Interviewer: The target is a sulfotransferase from Cyanobacterium aponinum: MILGIGLSKTGTKSLKEALQILGYKSLHLPSKQQLFSGNYEAFTDIPAYVYLTQLLTFYSKTRLICTTRNVDTWIESCREHFKPTNNAYFIELRNSVYGQSVFDEIVWRSAYKSHSLRLKVIAHYCNILFLPLESPNKWDLLCDFLNKSKPNVDYPKL

The starting design is a 64-residue minibinder: MLSKDEKLIKAFEKAVKESDDDDIDEELLEKILKYLENITFDDILSNPKILKAFERFLKKRKKK

Predicted structure:
Amino acid sequence: MILGIGLSKTGTKSLKEALQILGYKSLHLPSKQQLFSGNYEAFTDIPAYVYLTQLLTFYSKTRLICTTRNVDTWIESCREHFKPTNNAYFIELRNSVYGQSVFDEIVWRSAYKSHSLRLKVIAHYCNILFLPLESPNKWDLLCDFLNKSKPNVDYPKL
Amino acid sequence: MLSKDEKLIKAFEKAVKESDDDDIDEELLEKILKYLENITFDDILSNPKILKAFERFLKKRKKK
Repeated sequence: MILGIGLSKTGTKSLKEALQILGYKSLHLPSKQQLFSGNYEAFTDIPAYVYLTQLLTFYSKTRLICTTRNVDTWIESCREHFKPTNNAYFIELRNSVYGQSVFDEIVWRSAYKSHSLRLKVIAHYCNILFLPLESPNKWDLLCDFLNKSKPNVDYPKL
Repeated sequence: MLSKDEKLIKAFEKAVKESDDDDIDEELLEKILKYLENITFDDILSNPKILKAFERFLKKRKKK
């Protein structure tokens, strides 16, 4: 099982598409039911992070990929993205990761830092690839980590 | 009378003991998942006994 545990707006949809190009049955923004269905080989975005301890329990072998982004550019992307929502699932996920469903820069910066600290702890027990959005070498990093041949297409820009 | 934290710790410890053959009892896994329903990652980090039991469990699952 491959788990993309980067925060939203760090290239999680691009990672899902990249994993599909590499031949993994991948899903971006999975439901809780989809996470535990056994029907997929990869998940990306915050559901994989929110349910990480349960996913590490349920799946016997996992590889973790943490997409990252410069915090300042990430905040500006989040400011545009995290508008108020009536979607109960998105509200639940935002509350779990950020502590509230409505964007606030101070709150989101705190969650960014908490995510980084949690990943440092997880890195002692799990093999994690850190994959910066800004990297020019994302295919090289990803394919080396997964022991896959680099495809003859550009890394997805989504 | 065991707390939720103590039940989770014992379940992880039992899973470590039973996982020597890479086969964990499905009933035990379901029990662990049930205990995890209302435990956040911060709850695990803030309780050294839970964290240690979880670490040992993950190390066993990484065994080839």

Where do they meet?

Designer: Binder helices 2, 3 and 4 lie against a mostly helical target surface, around Thr53 to Ser60 and Arg118 to Tyr125. Every structure and outcome here is computed, with no affinity measurement behind it.

Interviewer: Binder Phe57, in helix 4, packs on target Thr57. Is phenylalanine 57 to serine a gain-of-binding variant?

Designer: No, predicted binding drops sharply, and no reliable pose emerges. Serine is probably too small and polar to replace the ring.

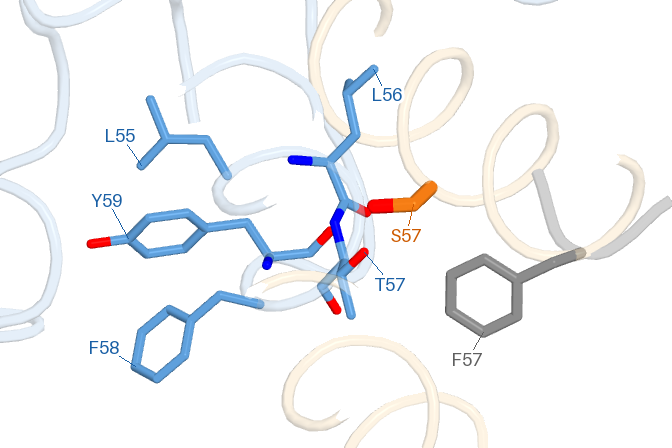
Phenylalanine 57 to serine, overlaid on the earlier pose near target Thr57, with the old side chain gray, the new orange and target residues blue. Each close-up shows one of several predicted models, with close polar atoms joined by dashes; the text goes by what most predictions agree on, which may be fewer bonds.

Interviewer: Binder Asp42, in helix 3, forms a salt bridge with target Arg118. How does aspartate 42 to asparagine change binding?

Designer: It greatly boosts predicted binding and becomes the incumbent, the design that later swaps build on. Asn42 hydrogen-bonds to target Tyr49, Arg118 and the Ser96 backbone, probably because an amide can both donate and accept. Nearby, binder Ile39, Thr40 and Phe41 gain contacts with target Gln54, Val50 and Tyr49, respectively.

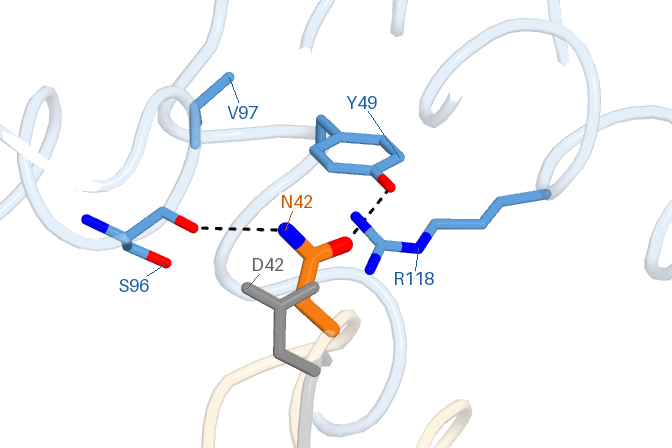
Aspartate 42 to asparagine near target Tyr49, Ser96 and Arg118, with the old binder overlaid on the new pose.

Interviewer: Binder Phe41 packs on target Tyr49, Leu52 and Ile122, and its backbone hydrogen-bonds to that of Val50. Is phenylalanine 41 to proline worth pursuing?

Designer: No, it is predicted to bind far worse. Proline touches only target Tyr49 and Val50. It lacks both the ring's reach and a backbone NH, and either loss could matter.

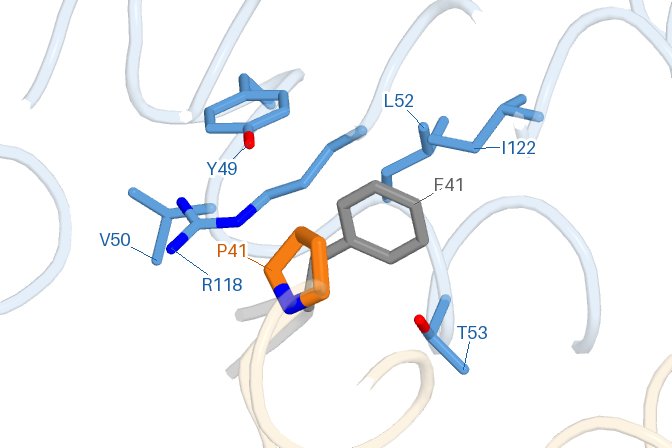
Phenylalanine 41 to proline near target Tyr49, Val50, Leu52 and Ile122.

Interviewer: Binder Thr40, in a loop, rests on target Val50. What happens to affinity with threonine 40 to aspartate?

Designer: Predicted affinity falls steeply. Aspartate gains a salt bridge with target Arg118, but the flanking backbone hydrogen bonds to target Gln54 and Val50 vanish. The loop's fit seems to matter more than the charge pair.

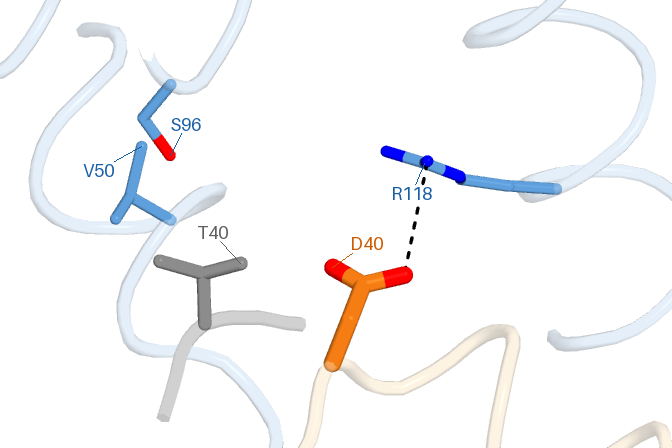
Threonine 40 to aspartate near target Val50 and Arg118.

Interviewer: Binder Ile44, in helix 3, packs on target Thr53. Does isoleucine 44 to leucine weaken the interaction?

Designer: Yes, the modelled interaction weakens greatly. Leucine still touches target Thr53, so the contacts don't explain it, though branching shape may matter.

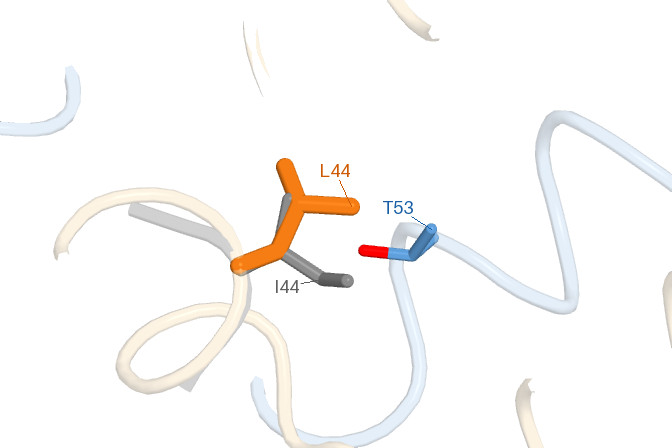
Isoleucine 44 to leucine beside target Thr53.

Interviewer: Binder Lys62, just past helix 4, lies against target Tyr125 and Cys126. Predict the consequence of lysine 62 to glutamine.

Designer: Probably stronger engagement, and this becomes the incumbent. Glutamine hydrogen-bonds to the target backbone at Leu56, Tyr59 and Thr62, and to the Thr62 side chain. A neutral amide seems well matched to those polar groups.

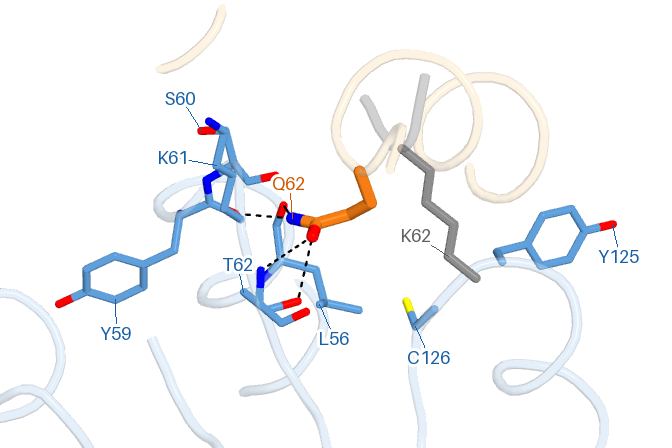
Lysine 62 to glutamine near target Leu56, Tyr59, Thr62 and Tyr125.

Interviewer: Binder Ser19, in a loop, has no lasting target contact. Does serine 19 to leucine count as a gain of binding?

Designer: No, it loses binding in the prediction. Leucine doesn't reach the target either, yet binder residues 39 to 41 lose contacts, suggesting an indirect effect.

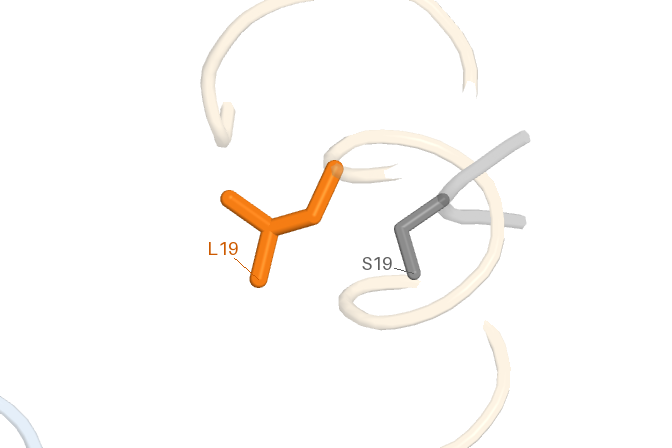
Serine 19 to leucine, with no target residue close enough to draw.

Interviewer: Back to binder Gln62 and its hydrogen bonds to the target backbone. Briefly, what does glutamine 62 to glutamate do?

Designer: It severely erodes predicted binding. Glutamate holds no stable contact. Despite its similar shape, it cannot donate hydrogen bonds, and backbone carbonyls would likely repel it.

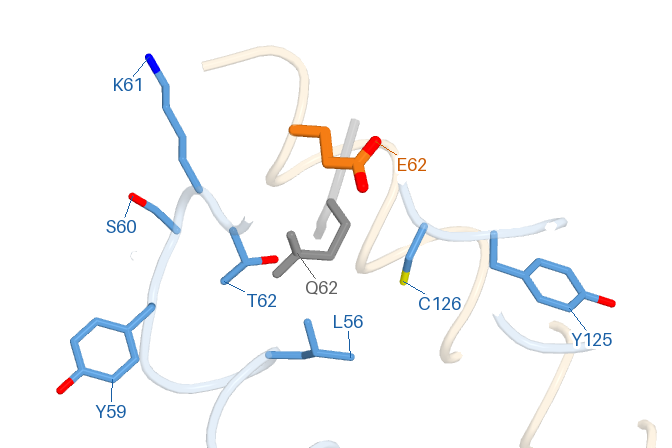
Glutamine 62 to glutamate near target Leu56, Tyr59 and Thr62.

Interviewer: Binder Arg61, in helix 4, hydrogen-bonds to the target backbone at Thr57 and Phe58 and touches Ser60. Is arginine 61 to asparagine worth pursuing?

Designer: No, its computed binding is far worse. Asparagine bonds to the target backbone at Leu56 and Thr57 instead, while binder Thr40 and Phe41 lose contacts. The shorter side chain may pull the binder out of position.

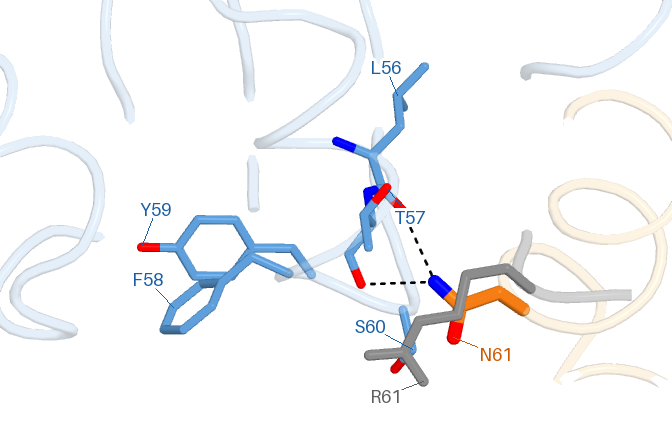
Arginine 61 to asparagine beside target Leu56 to Ser60.

Interviewer: Binder Glu55, in helix 4, packs on and hydrogen-bonds to target Tyr125. Where does affinity go with glutamate 55 to tyrosine?

Designer: Modelled affinity falls. The packing stays, but the hydrogen bond goes, as do contacts at binder residues 39 to 41. The bulky ring may shift the pose.

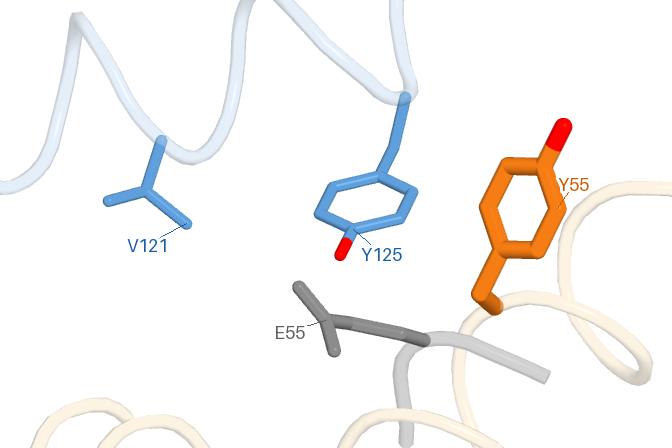
Glutamate 55 to tyrosine near target Val121 and Tyr125.

Interviewer: Binder Phe12, in helix 1, only grazes target Thr53. Does phenylalanine 12 to leucine weaken the interaction?

Designer: Yes, it is predicted to. Leucine makes no lasting contact, and binder residues 39 to 41 again lose contacts. Perhaps the ring supports the binder's own fold.

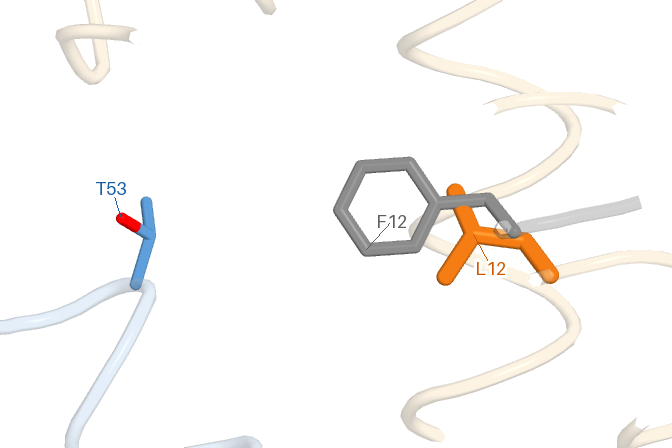
Phenylalanine 12 to leucine near target Thr53.

Interviewer: Binder Thr40 still rests on target Val50. What do you expect from threonine 40 to valine?

Designer: Probably much weaker engagement. Valine merely brushes target Val50 and Ser96. With aspartate also faring poorly, this position seems to need threonine's hydroxyl and branched shape together.

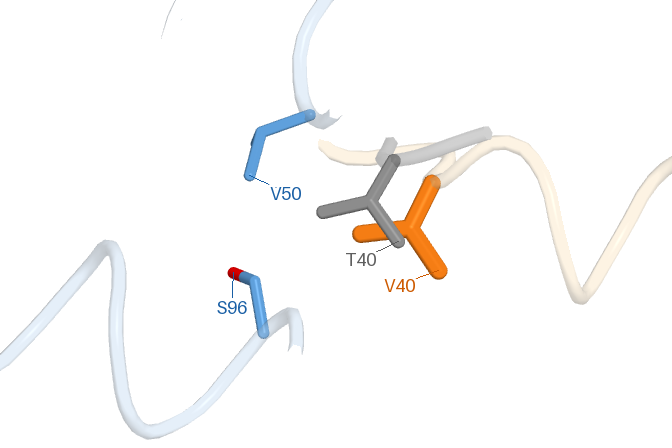
Threonine 40 to valine near target Val50 and Ser96.

Interviewer: Binder Phe54, in helix 4, packs on target Thr53. Is phenylalanine 54 to glutamine a gain-of-binding variant?

Designer: No, the predicted loss is large, and the complex cannot be placed with confidence. A polar amide likely substitutes poorly for this nonpolar packing.

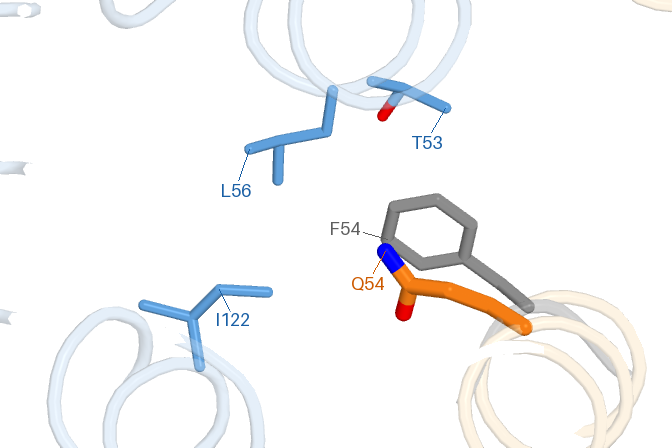
Phenylalanine 54 to glutamine, overlaid on the earlier pose near target Thr53, Leu56 and Ile122.

Interviewer: Binder Asn42 links target Tyr49, Ser96 and Arg118. How does asparagine 42 to methionine change binding?

Designer: It sharply erodes computed binding. Methionine finds no lasting contact, and the binder's backbone bonds to target Gln54 disappear. Like aspartate, it lacks the donor group this polar spot appears to need.

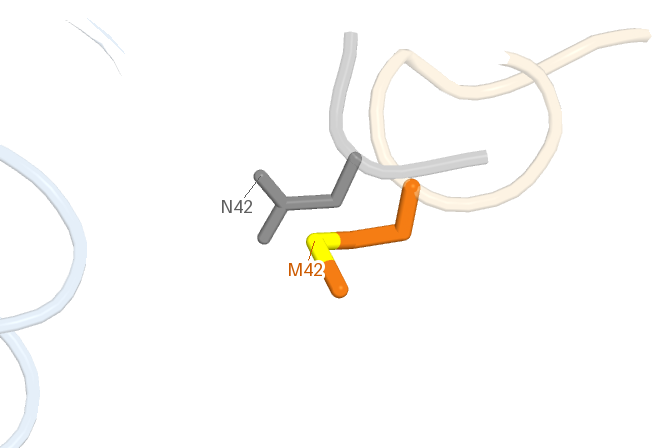
Asparagine 42 to methionine, with the old binder overlaid on the new pose and no target residue close enough to draw.

Interviewer: Binder Ser46, in helix 3, hydrogen-bonds to target Arg118. Is serine 46 to arginine worth pursuing?

Designer: No, it is expected to bind worse. The new arginine makes no stable target contact, plausibly because like charges repel.

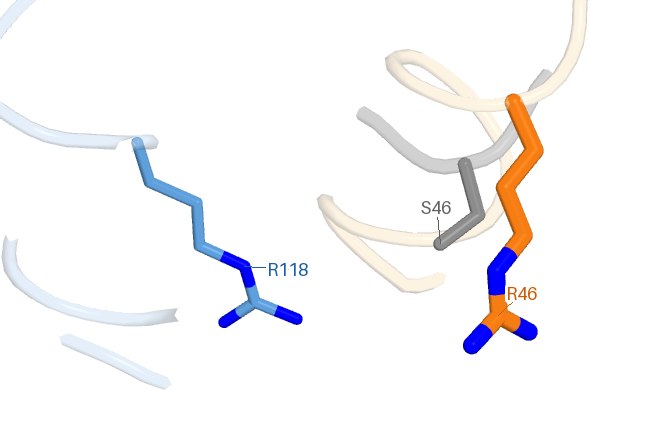
Serine 46 to arginine near target Arg118.

Interviewer: Binder Glu55 still packs on and bonds to target Tyr125. What happens to affinity with glutamate 55 to leucine?

Designer: Predicted affinity rises, making this the incumbent. Leucine keeps the packing, and binder Leu58 now reaches target Cys126. The hydrogen bond seems dispensable, and a nonpolar side chain smaller than tyrosine apparently fits better.

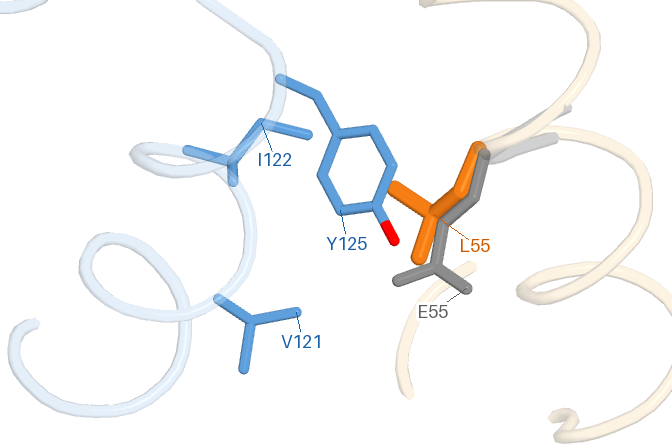
Glutamate 55 to leucine near target Val121, Ile122 and Tyr125.

Interviewer: Binder Phe57 still lies on target Thr57. Does phenylalanine 57 to aspartate weaken the interaction?

Designer: Yes, drastically in the model, which yields no trustworthy pose. As with serine, a small polar group probably cannot supply the ring's packing.

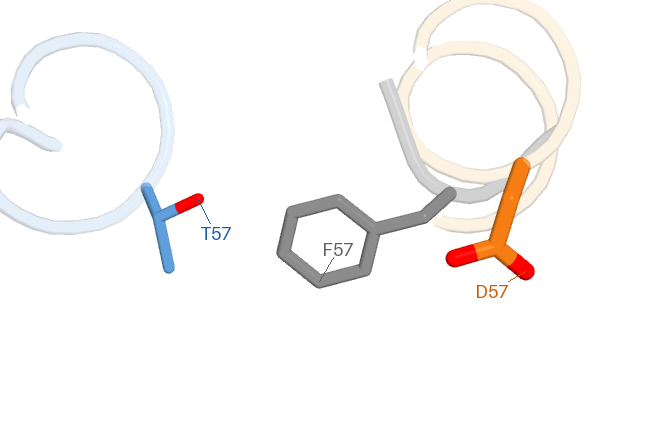
Phenylalanine 57 to aspartate, shown with target Thr57.

Interviewer: Binder Glu37, in a loop, makes no regular target contact. Predict the consequence of glutamate 37 to aspartate.

Designer: Probably no real change in engagement, so the incumbent stays. Aspartate forms a salt bridge with target Lys32, and binder Asn38 hydrogen-bonds to that lysine too. Water may compete with such contacts at the interface's edge.

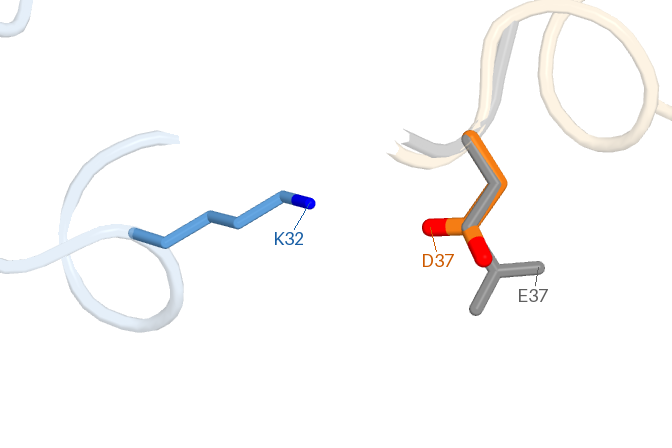
Glutamate 37 to aspartate near target Lys32.

Interviewer: Which design comes out best?

Designer: The one combining aspartate 42 to asparagine, lysine 62 to glutamine and glutamate 55 to leucine. It is predicted to bind far better than the start, with a confidently modelled interface: MLSKDEKLIKAFEKAVKESDDDDIDEELLEKILKYLENITFNDILSNPKILKAFLRFLKKRQKK

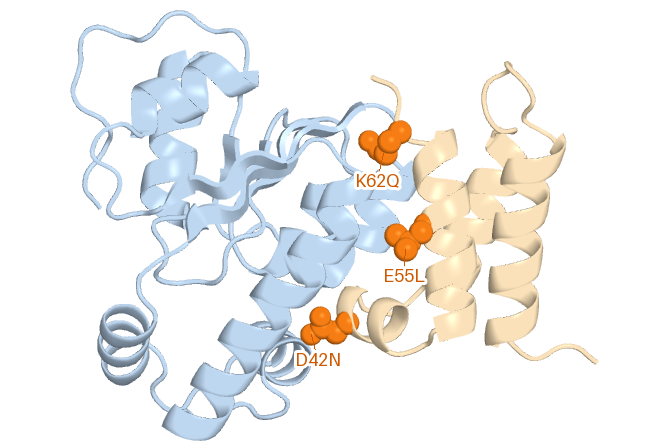
The final complex, with the target pale blue, the binder pale orange and changed side chains as orange spheres.

Interviewer: What does this target want from a binder?

Designer: The predictions favor a nonpolar center: binder Phe41 against target Tyr49, Leu52 and Ile122, Ile44 and Phe54 on target Thr53, Phe57 on target Thr57, and Leu55 on target Tyr125. Binder Ile32, Leu33, Leu36, Leu45 and Leu58 add packing, though no swap tests them.

Around that center, they favor hydrogen-bond donors: binder Asn42 by target Tyr49, Ser96 and Arg118, and binder Arg61 and Gln62 against the target backbone between Leu56 and Thr62. They also favor keeping binder Thr40, Ser46, Phe12 and Ser19, since many weaker variants lose contacts around the loop leading into helix 3.

They disfavor polar replacements for binder Phe54 and Phe57, proline at 41, acids at 40, 42 or 62, tyrosine at 55 and arginine facing target Arg118. Neither a new salt bridge nor a similar-looking side chain guarantees that predicted binding will improve, or even hold.